# Mutating a nanobody against a DUF982 domain

A leucine on one of the target's helices lay in the middle of the site, with a glycine beside it and small residues such as alanine and serine nearby. The target was a DUF982 domain-containing protein from an unclassified Phyllobacterium, and the binder was a nanobody. All structures and effects on binding described here were computed, and none was measured.

Target sequence: NVPIPRSGCMTNLNFQHVIVKNSGQMLNIASVEEASAFLAEGWPSQDGPRFRAASTACLGGLGGSVSINDVRNAFIDAAKEAGIYVSEKTGSNR

Starting nanobody: EVQLVESGGGLVQPGGSLRLSCAASGRSLDNFVIGWFRQAPGKGRELVASILWSIGFTYYPDSVEGRFTISRDNAKRMVYLQMNSLRAEDTAVYYCAAIDLSGDFGNYQYWGQGTQVTVSS

Modelled complex:
């Protein structure tokens, strides 16, 4: 039970930004945790096969079983299904 | 803060079933993900099921899909893991764990003390 100084930087599940609509404003989603929270709280209709796939992928990503890239792709697909997708950042120079 | 206490572990024969329980106490579980992890001797912890508390969505890795089912009871603040068709390789200490999606995150932050499951003839 010793406090572990593991900060959020080691535990962050960050990915390249995805911009979605939220109640007439733009929301920047940049991590598995943010995607998970938005699917759970802010989603316009919590229904549809891509919404379900994104929710499942996020749960797997939080547990280390699904890659961050797969979570991001599933989230983008769900946002398009729900009609709230705006844009996405792509990878930087490789 | 949230505290998690597991129960229901024990000895079971191959092909048998066992139901684990996790009692959660403390603040609201809205925006929480609750997961079951297991750790066999000499191995790392691995996720075997998780559930998004607010809307009930679940995840299972391939190794247990079709055999394990996670569920929750909102009123009792309980999470369950129903394990069917148990195999020797399911032998492990099983942990209930939780992460608050509204706080600092990236890893499961709350952990129970574990309950032993042994699958043996």
């Amino acid at each position: 039970n010793v406090p572990i100084p593991r900060s959020g930087c080691m535990t962050n599940l960050n990915f390249q930004h995805v911009i979605v609509k939220n109640s007439g404003q733009m929301l920047n989603i940049a991590s598995v945790e943010e995607a998970s929270a938005f699917l759970a709280e802010g989603w316009p209709s919590q229904d549809g096969p891509r919404f379900r796939a994104a929710s499942t992928a996020c749960l797997g990503g939080l547990g280390g079983s699904v890659s961050i890239n797969d979570v991001r792709n599933a989230f983008i697909d769900a946002a398009k299904e729900a009609g709230i997708y705006v844009s996405e950042k792509t990878g930087s120079n490789r | 803060e949230v505290q998690l206490v597991e129960s229901g572990g024990g000895l079971v024969q191959p092909g048998g079933s066992l139901r684990l329980s996790c009692a959660a106490s403390g603040r609201s579980l809205d925006n929480f993900v609750i997961g079951w992890f297991r750790q066999a001797p000499g191995k790392g912890r691995e996720l075997v099921a998780s559930i998004l508390w607010s809307i009930g969505f679940t995840y299972y890795p391939d190794s247990v899909e079709g055999r394990f089912t996670i569920s929750r009871d909102n009123a009792k603040r309980m999470v369950y893991l129903q394990m069917n068709s148990l195999r020797a390789e399911d032998t492990a200490v099983y942990y209930c764990a939780a992460i608050d999606l509204s706080g600092d995150f990236g890893n499961y932050q709350y952990w129970g003390q574990g309950t032993q499951v042994t699958v043996s003839s």

Residues are numbered sequentially along each chain, not by an antibody scheme. Each step mutated the template, meaning the best design so far, and was compared with it.

## Asn107 to Phe

The binder's Asn107, in CDR3, lay against target Thr11. One would expect the Phe variant to bind about as tightly as the template. The ring kept that contact and reached target Gly63, apparently to little benefit, and the mutation was not kept.

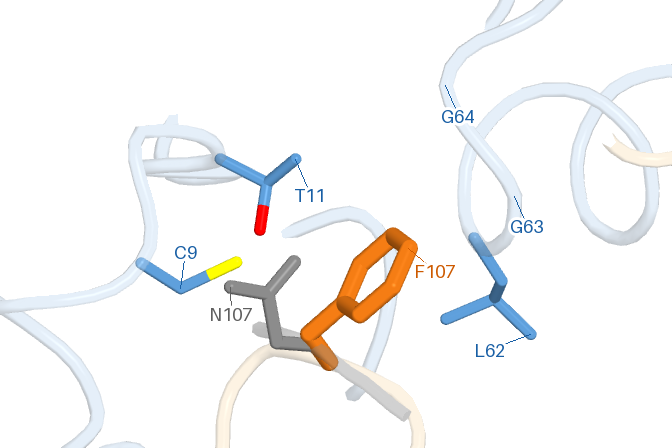
Asn107 to Phe near target Thr11 and Gly63, with the old side chain gray, the new one orange and target residues blue. In every panel, a dashed line is a polar contact in that particular model; the discussion ignores those that don't recur across predictions.

## Phe57 to Pro and Leu101 to Gly

Phe57 in CDR2 covered target Phe51, Arg52 and Ser55, while Leu101 in CDR3 met target Ser36, Ala37 and Leu62. With both mutations, the nanobody was predicted to be a far looser partner. No reliable complex emerged. Both removed hydrophobic surface and altered backbone flexibility, so either could have been responsible, and the template stood.

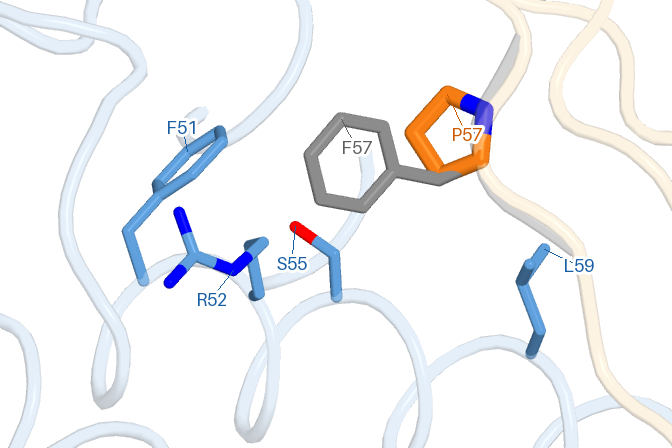
Phe57 to Pro, overlaid on the template's pose, beside target Phe51, Arg52 and Ser55.

## Tyr59 to Ser and Gly106 to His

The binder's Tyr59, in CDR2, spread across target Thr56, Leu59, Gly60, Ser65 and Val66. The backbone of Gly106 in CDR3 hydrogen-bonded to target Glu33. The computed consequence for complex formation was a large loss. The variant could not be placed with confidence and was dropped. Losing the broad tyrosine ring was a plausible cause, though histidine may have contributed.

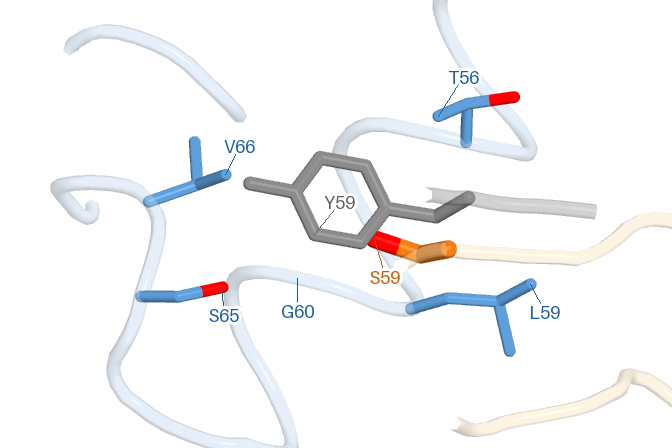
Tyr59 to Ser with target Thr56, Leu59, Gly60 and Val66.

## Leu101 to Ser

Here Leu101, resting on target Ser36, Ala37 and Leu62, was mutated alone. The predicted verdict on binding was a large loss. Again the model found no convincing pose. A short, polar serine probably could not cover this largely nonpolar patch, and leucine stayed.

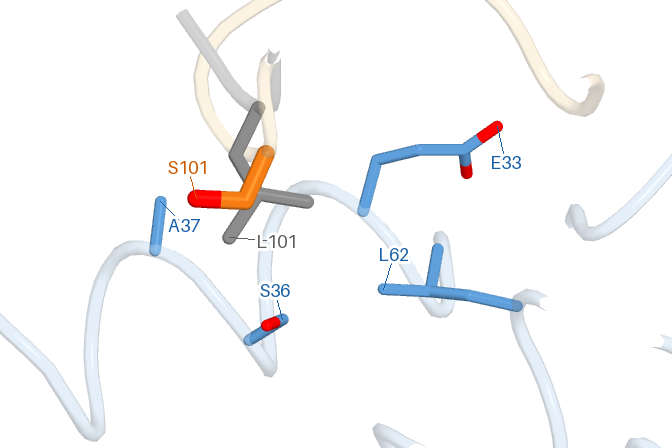
Leu101 to Ser with target Glu33, Ser36, Ala37 and Leu62.

## Leu52 to Ser

The binder's Leu52, in CDR2, packed against target Ala40. What serine did to the modelled binding was weaken it greatly. It no longer reached Ala40 and only grazed target Leu59, suggesting that hydrophobic bulk was needed to fill the space between them. The mutation was discarded.

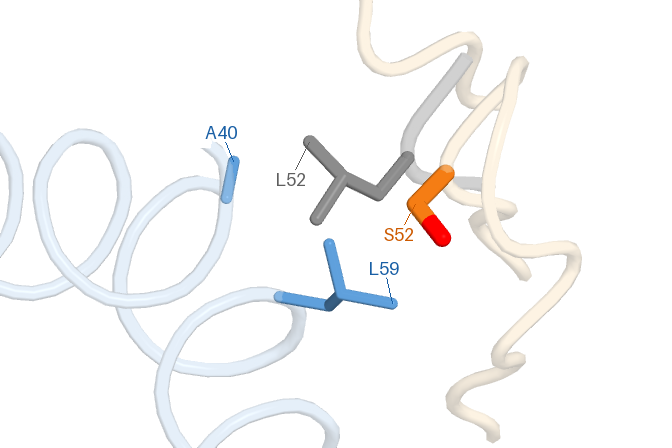
Leu52 to Ser near target Ala40 and Leu59.

## Ser50 to Ile and Phe105 to Tyr

Ser50 in CDR2 brushed target Leu59, and Phe105 in CDR3 leaned on target Glu33. With both altered, the binder's predicted grip stayed about as it was. Ile50 packed on Leu59, Tyr105 extended to target Glu34 and Ala37, and the binder's Gln109 met target Met10. However, the pose shifted and Gly106 lost its hydrogen bond to Glu33. Gains and losses may have cancelled, and the template was retained.

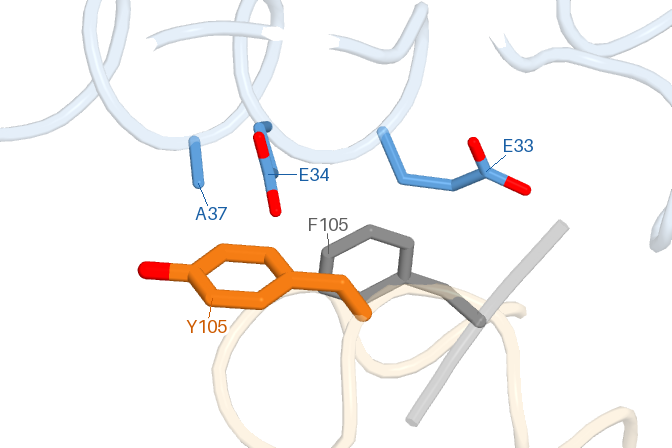
Phe105 to Tyr near target Glu33, Glu34 and Ala37, with the old binder overlaid on the new pose.

## Asn31 to Ser and Gly106 to Pro

Asn31 in CDR1 touched and hydrogen-bonded to target Glu41, while Gly106 made its backbone bond to target Glu33. One would expect this double variant to bind more tightly than the template. Ser31 made no lasting contact, and Pro106 only skimmed target Thr11, Leu13 and Glu33, so the contacts did not explain the gain. Proline may have stiffened CDR3 in a useful shape, but neither mutation was tested alone. Both entered the template.

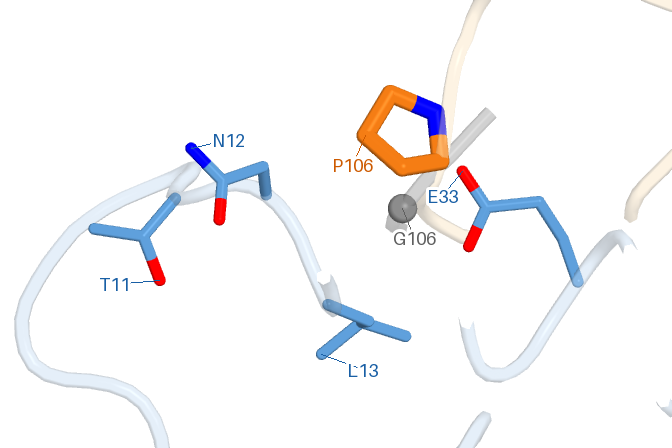
Gly106 to Pro near target Thr11, Leu13 and Glu33.

## Leu101 to Phe

In the new template, Leu101 touched target Glu33, Ser36, Ala37 and Leu62. With phenylalanine there, the nanobody was predicted to be a much looser partner. The ring reached target Ala40 but left Leu62, the pose moved, and the binder's Leu52 lost its own contact with Ala40. Together with the serine result, this suggested that the position needed the right size as well as hydrophobicity. Leucine remained.

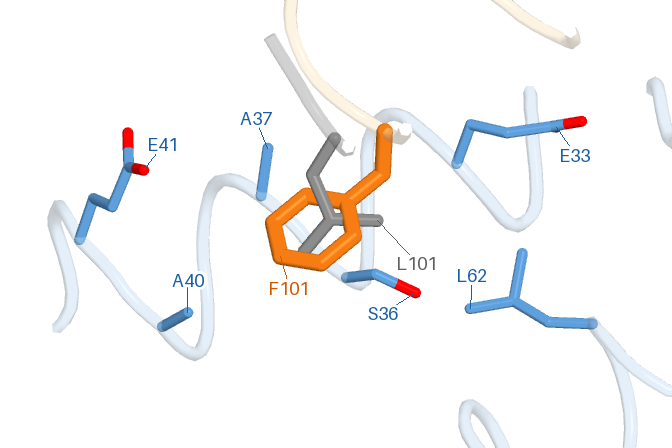
Leu101 to Phe with target Ser36, Ala37, Ala40 and Leu62.

## Tyr108 to Trp

Tyr108 in CDR3 rested on target Leu62. The computed effect of tryptophan on complex formation was a gain. Trp108 packed on target Leu62 and Gly63 and hydrogen-bonded to the Leu62 backbone. Elsewhere, the binder's Ser50 bonded to the backbone of target Leu59, its Leu52 packed on Leu59, and its Ile99 met Leu62. The indole, which offers a wide face and an NH donor, probably seated the binder better against the end of this helix. The mutation was carried forward.

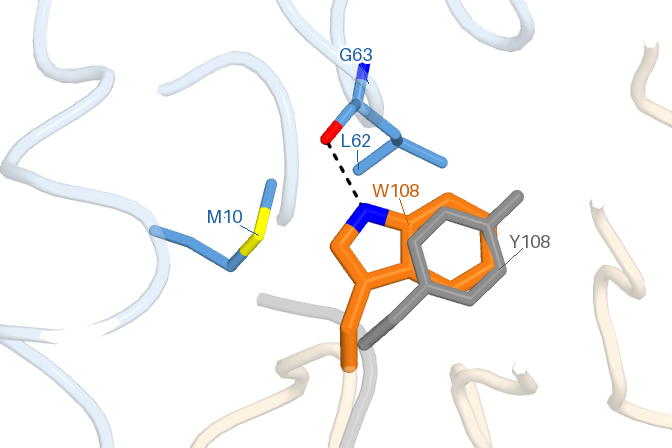
Tyr108 to Trp with target Met10, Leu62 and Gly63.

## Ser50 to Thr and Tyr59 to Arg

The binder's Ser50 now bonded to the backbone of target Leu59, and its Tyr59 still covered the patch from target Thr56 to Val66. The prediction for the pair was a large loss of binding. No dependable pose was found, and the template stood. Putting a charge on an uncharged patch seemed the more drastic change, but this step could not separate the two.

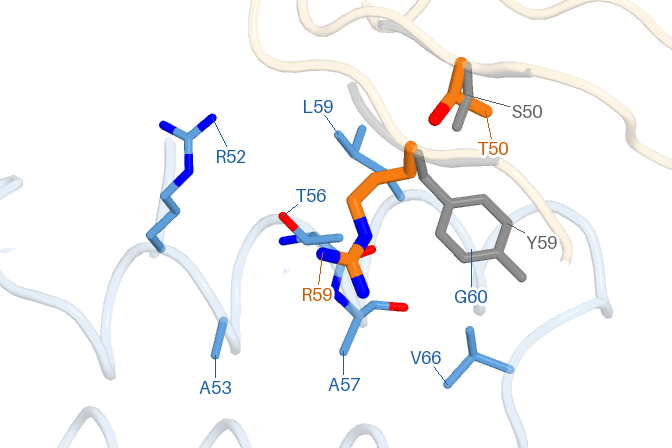
Ser50 to Thr and Tyr59 to Arg, overlaid on the template's pose, near target Thr56, Leu59, Gly60 and Val66.

## Ser54 to Arg and Asp104 to Gly

Neither Ser54 in CDR2 nor Asp104 in CDR3 had a steady contact with the target. Mutating both greatly weakened the modelled binding. Arg54 formed a salt bridge with target Glu41, Gly104 grazed target Glu33, and the binder's Leu101 picked up contacts with Glu33 and Leu62. Yet Ser50 lost its hydrogen bond and Ile99 left Leu62. An exposed salt bridge often contributes little, and glycine may have loosened CDR3, though the cause stayed uncertain. Neither mutation was kept.

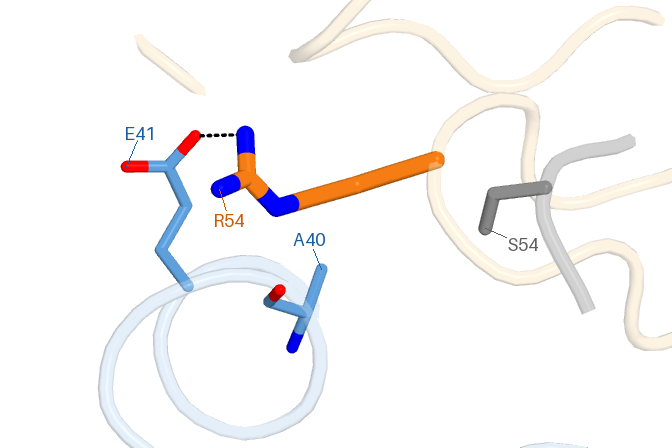
Ser54 to Arg beside target Ala40 and Glu41.

## Ile55 to Leu and Phe105 to Lys

Ile55 in CDR2 only brushed target Gln46, and Phe105 by now had no stable contact. With these two mutations, the binder's predicted grip tightened. Leu55 packed on target Phe51, while Lys105 stayed clear of the target. Leucine's different branching may have suited the aromatic ring, and lysine may have complemented nearby target glutamates from a distance. The credit could not be divided, and both joined the template.

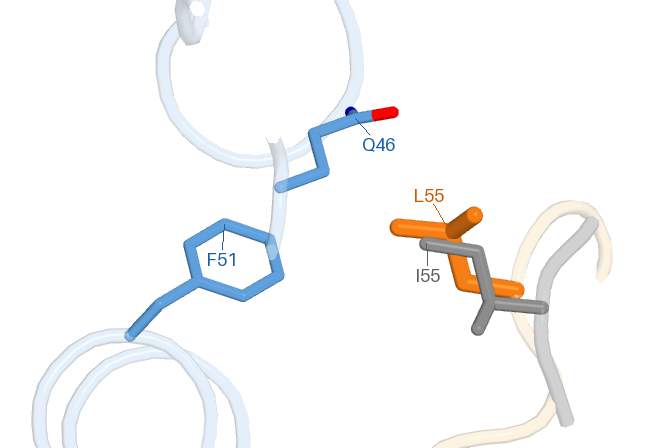
Ile55 to Leu with target Gln46 and Phe51.

## Leu52 to Ile and Trp108 to His

The binder's Leu52 bridged target Ala40 and Leu59. Its Trp108 packed on target Ser7, Leu62 and Gly63, hydrogen-bonding to Ser7 and Leu62. One would expect the double variant to bind far more weakly than the template. Ile52 kept only Leu59, and His108 made no lasting contact. In a shifted pose, the binder's Ser50 lost its bond and its Tyr59 left target Thr56. New contacts, from binder Arg45 to target Pro5 and binder Asn107 to target Glu33, did not compensate. Both side chains probably fitted less well, and the pair was dropped.

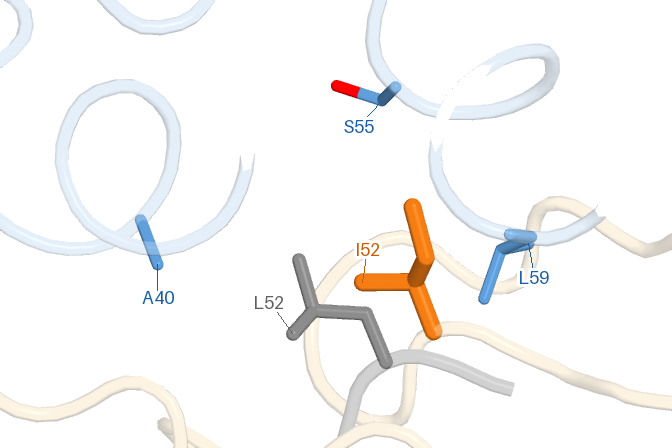
Leu52 to Ile near target Ala40, Ser55 and Leu59.

## Tyr59 to Arg

The binder's Tyr59, lying over target Thr56, Leu59, Gly60, Ser65 and Val66, was now mutated alone. Arginine was predicted to make the nanobody a far looser partner. No credible complex formed in the model, so arginine was enough for a large loss without Thr50. A flexible, charged chain was probably a poor substitute for a flat ring over glycine. Tyrosine stayed.

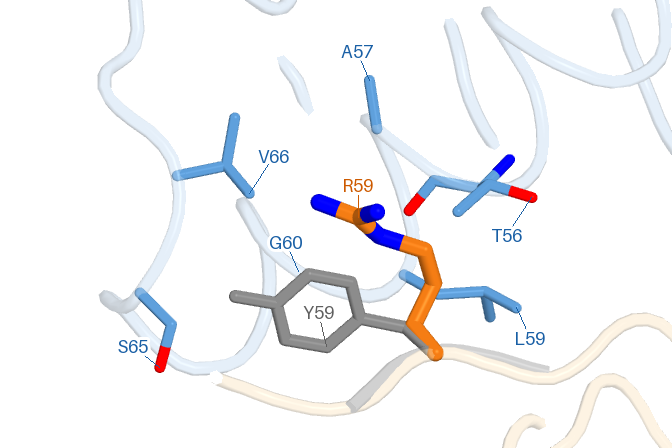
Tyr59 to Arg, overlaid on the template's pose, with target Thr56, Leu59, Gly60 and Val66.

## Tyr59 to Thr

The same tyrosine, spanning the same patch, was next replaced by threonine. The computed result for complex formation was a loss, though milder than with arginine. Thr59 held only target Leu59, and the binder's Ser50 lost its hydrogen bond, while its Arg45 met target Pro5. Threonine seemed too short to cover the patch and was not adopted.

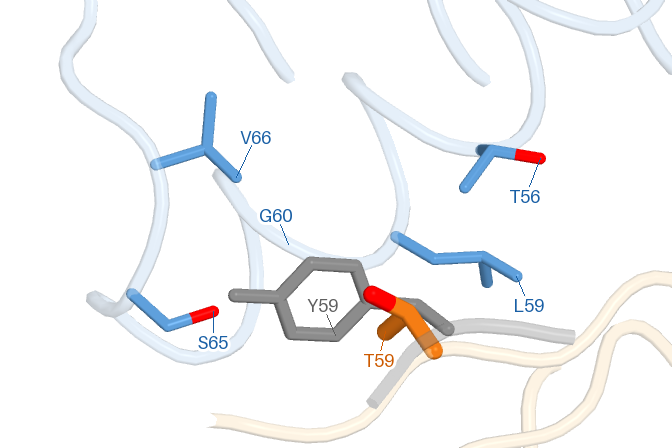
Tyr59 to Thr with target Thr56, Leu59, Gly60 and Val66.

## Phe57 to Ala

The binder's Phe57 still covered target Phe51, Arg52 and Ser55. The predicted call for alanine was essentially no change in binding. Ala57 merely grazed target Ser55 and Leu59, and Ser50 lost its bond, but the backbone of the binder's Thr58 bonded to target Thr56. That bond may have compensated, or the ring may have mattered less than its contacts implied. The template was unchanged.

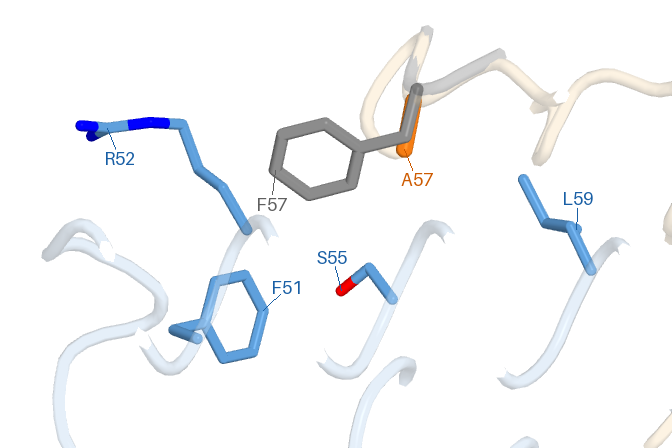
Phe57 to Ala with target Phe51, Arg52, Ser55 and Leu59.

## Leu55 to Gln and Pro106 to Arg

The binder's Leu55 rested on target Phe51, and its Pro106 on target Glu33. Mutating both left the modelled binding about as it was. Gln55 hydrogen-bonded to target Gln46, Arg106 packed on Glu33 and Ala37, and the binder's Ser31 bonded to target Glu41. The new contacts apparently balanced what was given up, and neither mutation was kept.

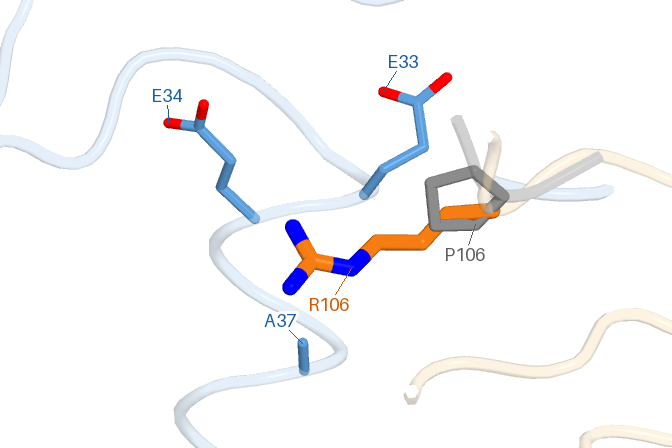
Pro106 to Arg near target Glu33, Glu34 and Ala37.

## Asn107 to Asp

The binder's Asn107 now lay against target Gly8. With aspartate, the predicted grip stayed much the same. Asp107 touched target Met10 instead. As with phenylalanine earlier, this loop-facing position seemed fairly indifferent to side-chain chemistry, and asparagine remained.

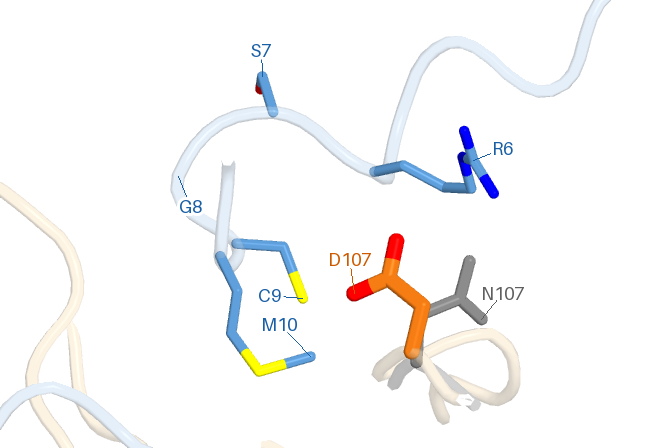
Asn107 to Asp near target Ser7, Gly8 and Met10.

## The final design

The best design carried Asn31 to Ser, Ile55 to Leu, Phe105 to Lys, Gly106 to Pro and Tyr108 to Trp. It was predicted to bind far better than the starting nanobody, with a confidently modelled interface.

Final nanobody: EVQLVESGGGLVQPGGSLRLSCAASGRSLDSFVIGWFRQAPGKGRELVASILWSLGFTYYPDSVEGRFTISRDNAKRMVYLQMNSLRAEDTAVYYCAAIDLSGDKPNWQYWGQGTQVTVSS

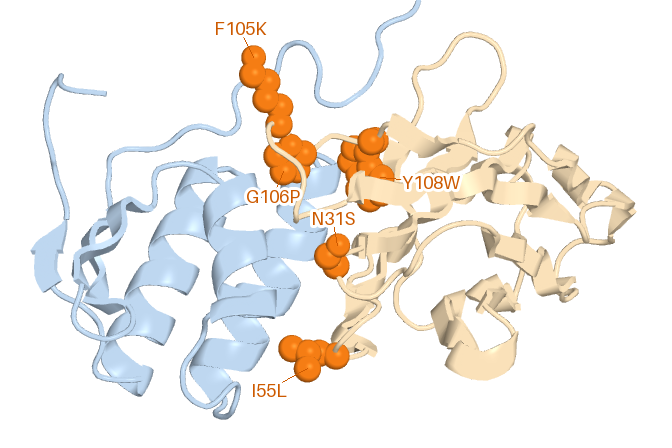
The final complex, with the target pale blue, the binder pale orange and the mutated side chains as orange spheres.

## What this target wants from a binder

The predictions favored well-fitted hydrophobic coverage of the helical surface around target Leu59 and Leu62. On the binder, that meant tyrosine at position 59, lying across target Leu59 and Gly60, and tryptophan at 108, packing on target Leu62 and Gly63 with a hydrogen bond to the backbone. It also meant leucine at 52, between target Ala40 and Leu59, and leucine at 101, against target Ser36 and Ala37.

Binder positions 57 and 107 were more forgiving, tolerating alanine at the former and phenylalanine or aspartate at the latter. Ser31 with Pro106, and Leu55 with Lys105, were favored as pairs, with their individual contributions unknown.

The predictions argued against small polar residues at binder positions 52, 59 and 101, arginine at 59, and a bulky ring at 101. Variants that added contacts with the target's peripheral glutamates brought no predicted gain, so the hydrophobic center deserved priority.